Substitutions in a minibinder directed at a DUF1877 family protein

A tryptophan at the very end of the chain marks the binding site on the target, a DUF1877 family protein from Actinomycetes. It lies in a strand, forming a hydrophobic patch with a second tryptophan and a valine, with several aspartates nearby. The binder is a helical protein of 82 residues. All structures and effects on binding described here come from computational prediction, not from experiment.

Target sequence: MSLSVDVFVIGEDGGRHVLDTPEGANDLAGFESWRTRVWGSDAVRALGAWFFPVLADSDLWIAPGQVPDFRRECALLRANLERIASQPYPQKTYEWYLDTLSVRLGFIEDAAERAAEVGGGVVIW

Starting binder sequence: MTIAEVLEKLLKEVDPKDFESLHAAKEYIGMQLFKALYKQHGIEVGYKERLEFYEILEKAKTPEEMRKVLENIADFLDKLAQ

Co-folded model of the target and the binder:
Amino acid sequence: MSLSVDVFVIGEDGGRHVLDTPEGANDLAGFESWRTRVWGSDAVRALGAWFFPVLADSDLWIAPGQVPDFRRECALLRANLERIASQPYPQKTYEWYLDTLSVRLGFIEDAAERAAEVGGGVVIW
Amino acid sequence: MTIAEVLEKLLKEVDPKDFESLHAAKEYIGMQLFKALYKQHGIEVGYKERLEFYEILEKAKTPEEMRKVLENIADFLDKLAQ
Repeated sequence: MSLSVDVFVIGEDGGRHVLDTPEGANDLAGFESWRTRVWGSDAVRALGAWFFPVLADSDLWIAPGQVPDFRRECALLRANLERIASQPYPQKTYEWYLDTLSVRLGFIEDAAERAAEVGGGVVIW
Repeated sequence: MTIAEVLEKLLKEVDPKDFESLHAAKEYIGMQLFKALYKQHGIEVGYKERLEFYEILEKAKTPEEMRKVLENIADFLDKLAQ
């Protein structure tokens, strides 16, 4: 099962309205196992991440006002990708894991950028 | 558009007789159905509830069984939307 990252906006009704993924963008935020193996891992928690560990047992809803803090947390993970990827990944090399991690974080970062542009939030689910 | 119609469009992008192709796509397809329900009707099927459906999907052993499970999910979601 694949995690999805999406952008939403707050409508006039106060509800969250999830936007379609733009052509050319990618919504794949990792494998379902990544909830505990990566995003909610001890390595990521040890970096001081607040948002990503929520994925271990829940969907992650990031309100529009939280997007700047979330983008800073994405930058924190990106600065430490080699440390995260140093953890064992079953049946895959470090190089595969580092590259895959970089690509998937990139899709999340891209979604956060789009959210900032429209004054919206991010959901990973 | 109904969730069942969303499913039919997604299934056109895979070979319905090729188990490996459908098996590789099944979780993505499932997630697209849950997202469609939210986008169209504002109804959220949370992570824990989605896991129950994915467990059923993992038990399918043939393309027909897998397609039937996906169709049952879509029908269930359409009923929630009514």

In the starting model, binder helix 2 lays M31, K35, Y38 and K39 across this patch, while Y47 and R50 of helix 3 meet target R35 and the target loop from D57 to D59. Each variant is made from, and compared with, the best design so far, called the reference.

1. Against the target, the R50K variant is predicted to perform worse than the reference. Lysine in helix 3 keeps the salt bridge to target D59 and, like arginine, sits near the positive charge of target R35. The contacts are thus alike and do not explain the decline.

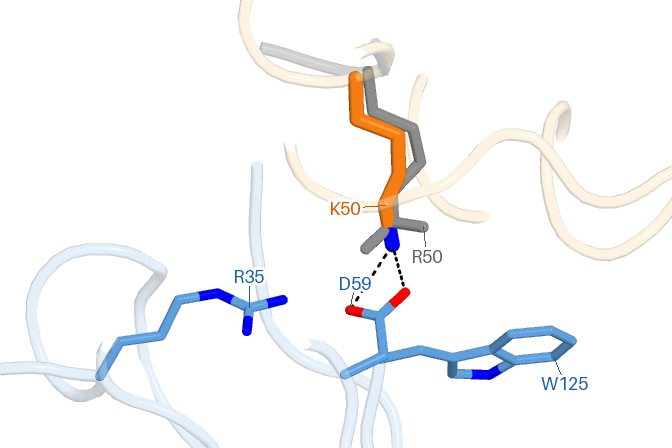
R50K near target R35, D59 and W125, with the old side chain in gray, the new one in orange and target residues in blue. Throughout, dashed lines are the polar contacts of just the one model drawn; some don't hold up in repeat predictions, and the text doesn't count them.

2. If Y47T is made in helix 3, the binder is expected to bind worse. Tyrosine rests against target R35, D57 and S58, whereas threonine only grazes this area, and binder E44 loses its salt bridge to target R16. These losses, with little to offset them, may account for the result.

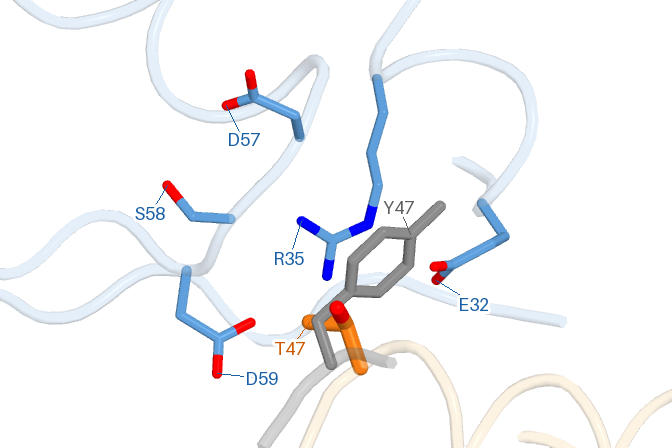
Y47T with target R35, D57, S58 and D59.

3. As a result of Y28F and K35M in helix 2, much predicted affinity is lost, and the binder cannot be placed reliably. In the reference, binder Y28 contacts target L28, while binder K35 hydrogen-bonds to target S4 and pairs with target D6 and D27. Methionine cannot supply these polar interactions, a plausible cause, although neither substitution is tested alone.

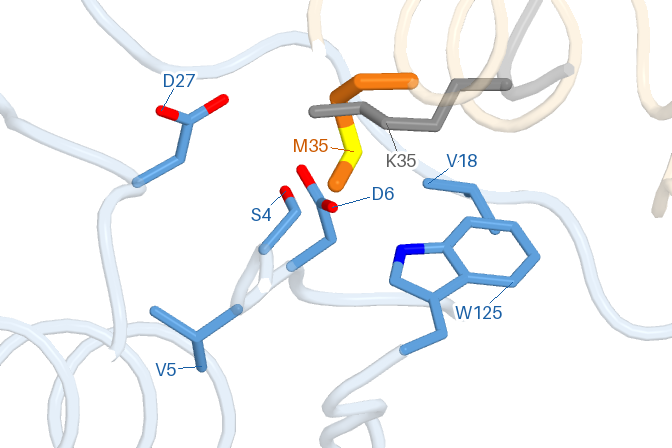
K35M, laid onto the reference pose, with target S4, D6, D27 and W125.

4. The Y38T variant performs far worse than the reference in the model, with no dependable binding arrangement. This helix 2 tyrosine lies against target V18, W61 and W125 and hydrogen-bonds to the backbone and side chain of target R16. Threonine is probably too short to cover the patch or reach the arginine.

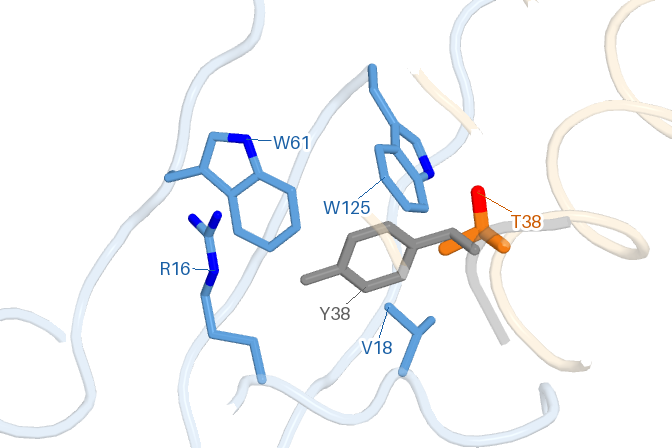
Y38T among target R16, V18, W61 and W125.

5. If K35E and G46H are made, the binder is predicted to bind far worse, and its position becomes uncertain. Glutamate would face target D6 and D27 with a like charge, so repulsion is likely. Binder G46, in a loop, only brushes target D59, but its replacement may also contribute.

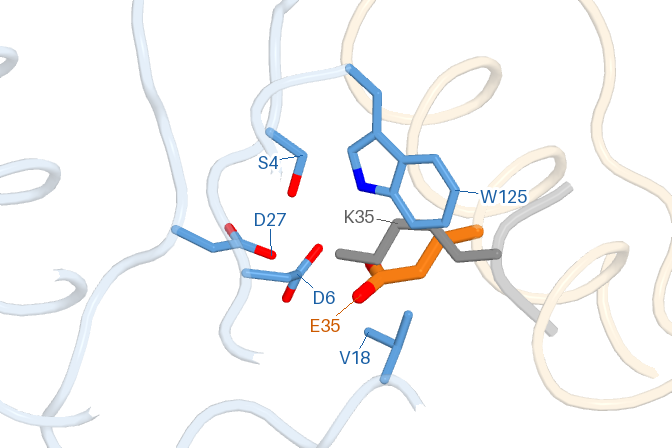
K35E with target S4, D6, D27 and W125.

6. With E27L and K39E in helix 2, computed affinity falls sharply and no trustworthy complex emerges. Binder E27 makes only marginal contact with target M1 and S2, while binder K39 lies on target V18 and forms a salt bridge with target D20. Reversing the charge beside that aspartate may be costly, though the two effects cannot be separated.

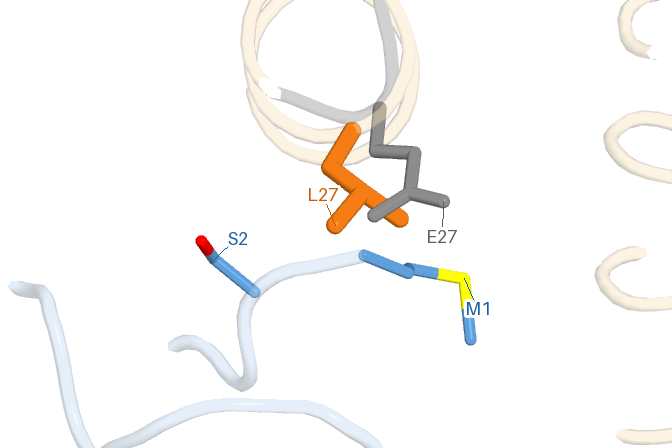
E27L, laid onto the reference pose, with target M1 and S2.

7. Against the target, the variant with E27I and K39R is predicted to perform far worse than the reference. Isoleucine meets target M1. Arginine keeps the contacts with target V18 and D20, adding a salt bridge to target D6 and a hydrogen bond to the backbone of target L19. These apparently favorable contacts leave the loss unexplained, and the starting design remains the reference.

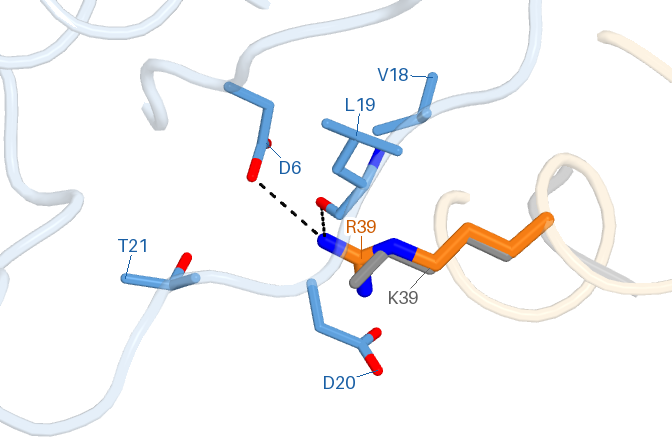
K39R beside target D6, V18, L19 and D20.

8. If Y54S is made in helix 3, the binder is expected to bind far better. Tyrosine has no persistent contact with the target, whereas serine hydrogen-bonds to the backbone of target M1. Binder M31 and F34 now also close against that methionine, and binder E27 forms a main-chain hydrogen bond with target S2. The substitution appears to let the target's N-terminus settle against helices 2 and 3. This variant becomes the reference.

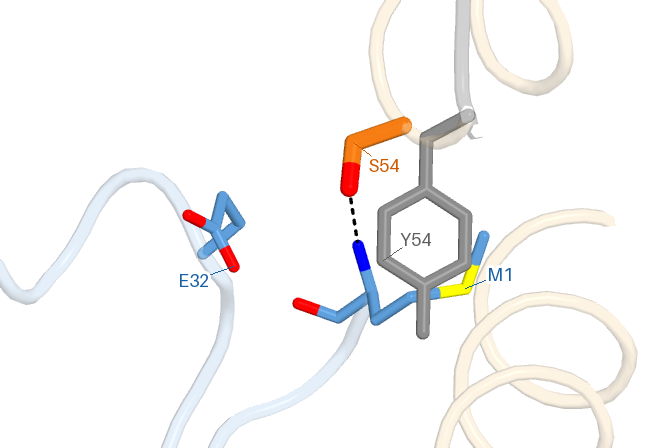
Y54S with target M1 and E32.

9. As a result of E27L and Q32F in helix 2, predicted affinity drops steeply, leaving the binding mode unresolved. In the reference, binder E27 engages target M1 and S2, and binder Q32 hydrogen-bonds to target D27. Hydrophobic side chains may be a poor match for a chain terminus and an aspartate, but either substitution could be responsible.

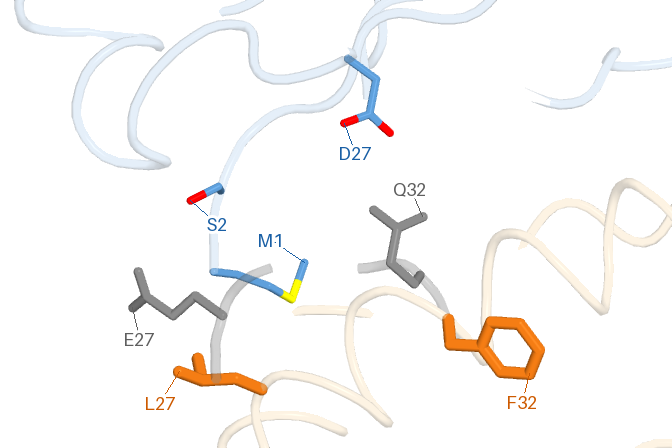
E27L and Q32F with target M1, S2 and D27.

10. The S54H variant is predicted to perform on par with the reference. Histidine preserves the hydrogen bond to the backbone of target M1 and adds packing against target M1 and E32. This suggests that the hydrogen bond matters more here than the small size of serine. The reference keeps S54.

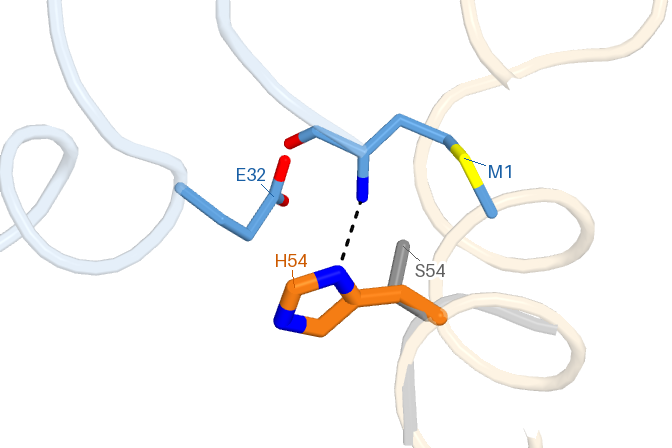
S54H with target M1 and E32.

11. If Y38E and V45F are made, modelled binding is far worse, and the binder finds no convincing placement. Glutamate replaces the ring covering target V18, W61 and W125 with a charge that is presumably costly to bury. Binder V45, in a loop, has no lasting target contact, and the share due to its replacement is unknown.

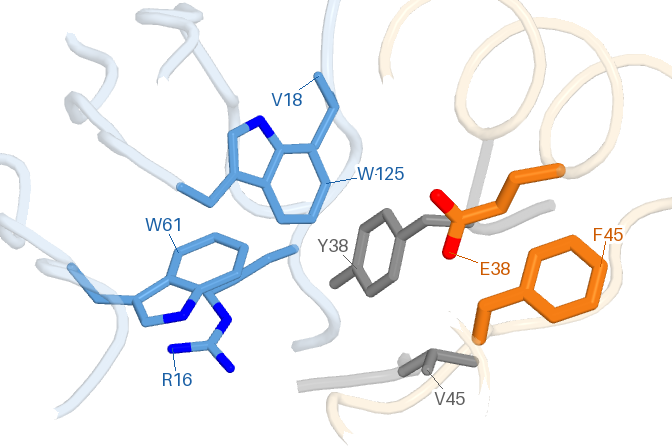
Y38E and V45F with target R16, V18, W61 and W125.

12. As a result of M31Y in helix 2, much computed affinity is lost. The binder's methionine touches target M1 and W125, while tyrosine keeps the tryptophan but trades target M1 for S4. Binder L57 also loses target M1, binder K35 loses its packing against target S4, and binder Y47 loses its backbone hydrogen bond to target D59. The rigid ring may unsettle a junction that a flexible chain fits.

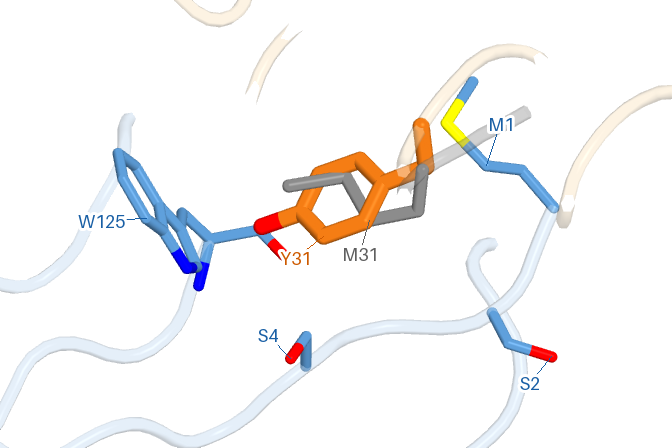
M31Y among target M1, S2, S4 and W125.

13. Against the target, the variant with Q32Y and G46H is expected to perform far worse than the reference. Tyrosine retains the hydrogen bond to target D27 and leans against it, while histidine finds no stable partner. Binder L51 and S54 gain packing with target E32 and M1, respectively. However, binder M31 parts from target M1, and the backbone hydrogen bond between binder Y47 and target D59 disappears, losses that may outweigh the gains.

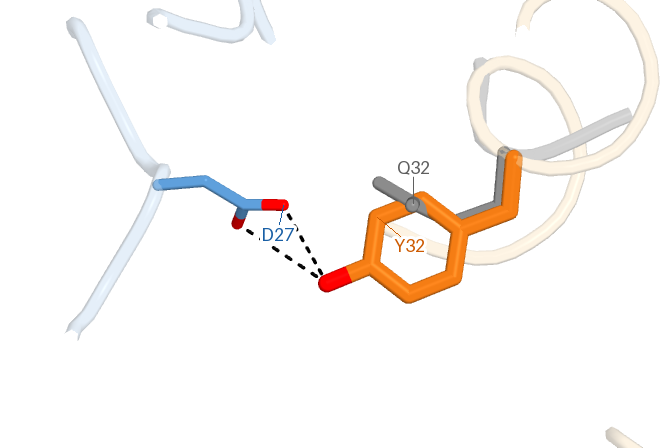
Q32Y beside target D27.

14. If E52P and I56A are made in helix 3, the binder is predicted to bind better. Neither position contacts the target consistently before or after, so the interface offers no explanation. An effect on the shape of the helix is possible, but cannot be assigned to either substitution. Both join Y54S in the reference.

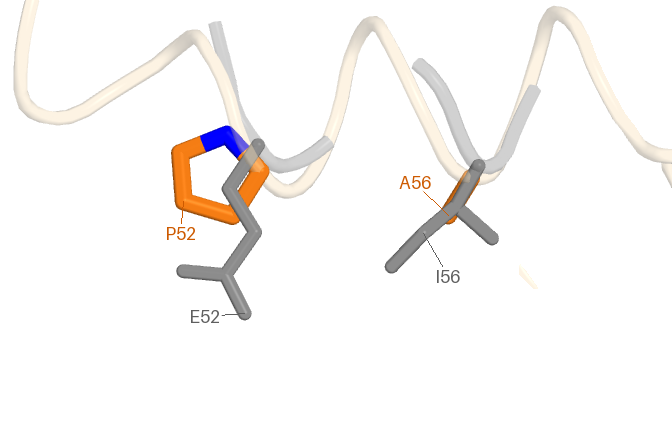
E52P and I56A, with no target residue close enough to be drawn.

15. With M31L and Q32F, a large amount of predicted affinity is lost. Leucine keeps target M1 and W125 and also reaches target L3 and S4, while phenylalanine gives up a faint contact with target D27. Binder Y38 gains a hydrogen bond to target R16, and binder K48 meets target D57. Conversely, binder F19, E20 and K35 lose their packing against target L28, F31 and S4, respectively, which may reflect an unfavorable shift across the interface.

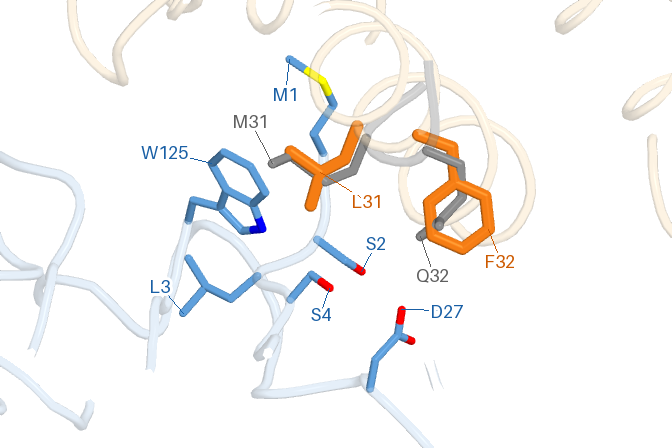
M31L and Q32F with target M1, L3, S4, D27 and W125.

16. The variant with Y38F and S54Y performs worse than the reference in the model. Phenylalanine still covers the hydrophobic patch but lacks the hydroxyl that bonds to the backbone of target R16. The restored Y54 rests on target E32 and forgoes the hydrogen bond to target M1. Binder E27, F34 and F19 also lose interactions with target S2, M1 and L28, respectively. This partly reverses the changes of variant 8, so the cost of Y38F itself is uncertain.

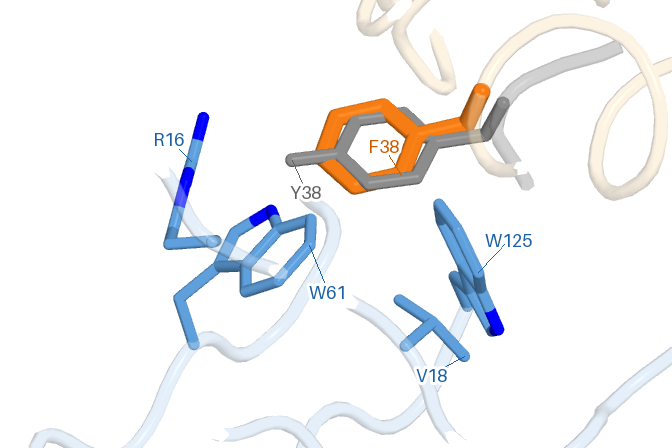
Y38F among target R16, V18, W61 and W125.

17. If E20L and K39Y are made, the binder is expected to bind far worse. Tyrosine maintains contact with target V18 but cannot form the salt bridge to target D20. In the binder loop before helix 2, leucine loses the contact that E20 makes with target F31, and neighboring F19 leaves target L28. Either set of losses could underlie the result.

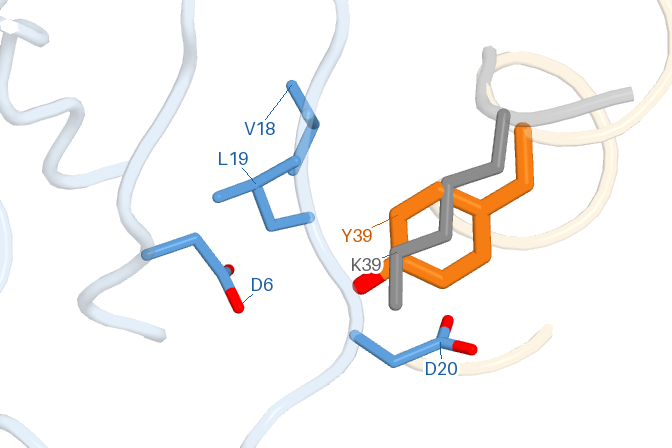
K39Y beside target D6, V18, L19 and D20.

18. As a result of Y47D, predicted affinity is neither appreciably gained nor lost. Aspartate keeps only the tyrosine's packing against target S58 and brings a like charge near target D59, but binder K48 gains a hydrogen bond to the backbone of target D57. That compensation may distinguish it from Y47T, although the two are made in different references. Y47 is retained.

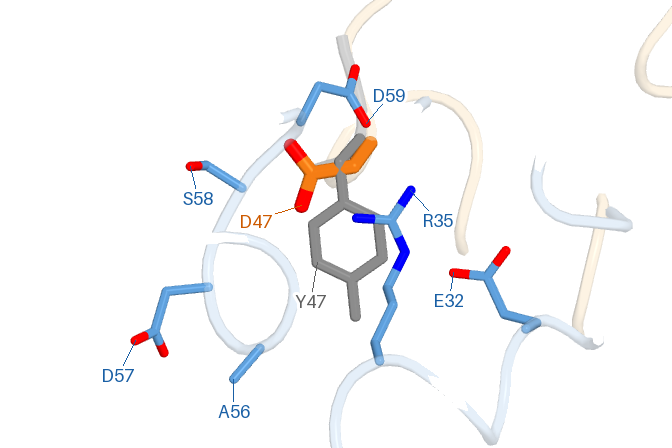
Y47D with target R35, D57, S58 and D59.

The best design overall is variant 14, which carries E52P, Y54S and I56A and is predicted to bind far better than the starting design.

Final binder sequence: MTIAEVLEKLLKEVDPKDFESLHAAKEYIGMQLFKALYKQHGIEVGYKERLPFSEALEKAKTPEEMRKVLENIADFLDKLAQ

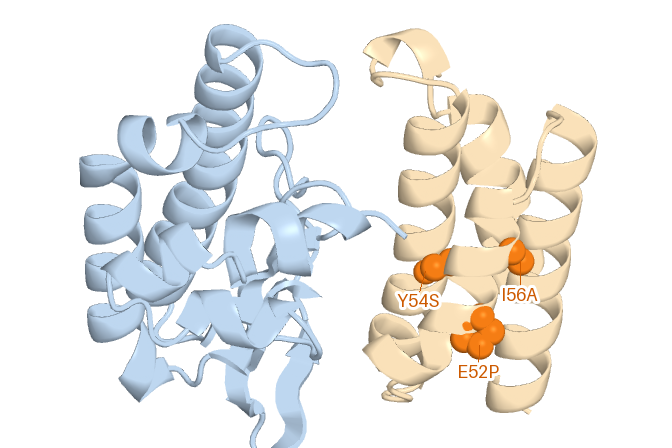
The final complex, with the target in pale blue, the binder in pale orange and side chains that differ from the start as orange spheres.

The predictions favor an interface carried by binder helix 2. It has tyrosine at position 38 over target V18, W61 and W125, and a flexible methionine at 31 against target M1 and W125. Lysine at 35 pairs with target D6 and D27, and lysine at 39 with target D20. In binder helix 3, the models favor serine or histidine at 54, hydrogen-bonded to the target's N-terminal backbone, and arginine over lysine at 50. Proline at 52 and alanine at 56 help as a pair, for no evident reason, and position 47 tolerates aspartate.

The clearest things to avoid in the binder are threonine at 38 or 47 and tyrosine at 31 or 54. Variants that remove the positive charge at 35 or 39, or put large hydrophobic or aromatic residues at 27 or 32, are also predicted to bind far worse, as is the one with arginine at 39, though all of these come in pairs of substitutions. Added contacts alone do not ensure better predicted binding to this target.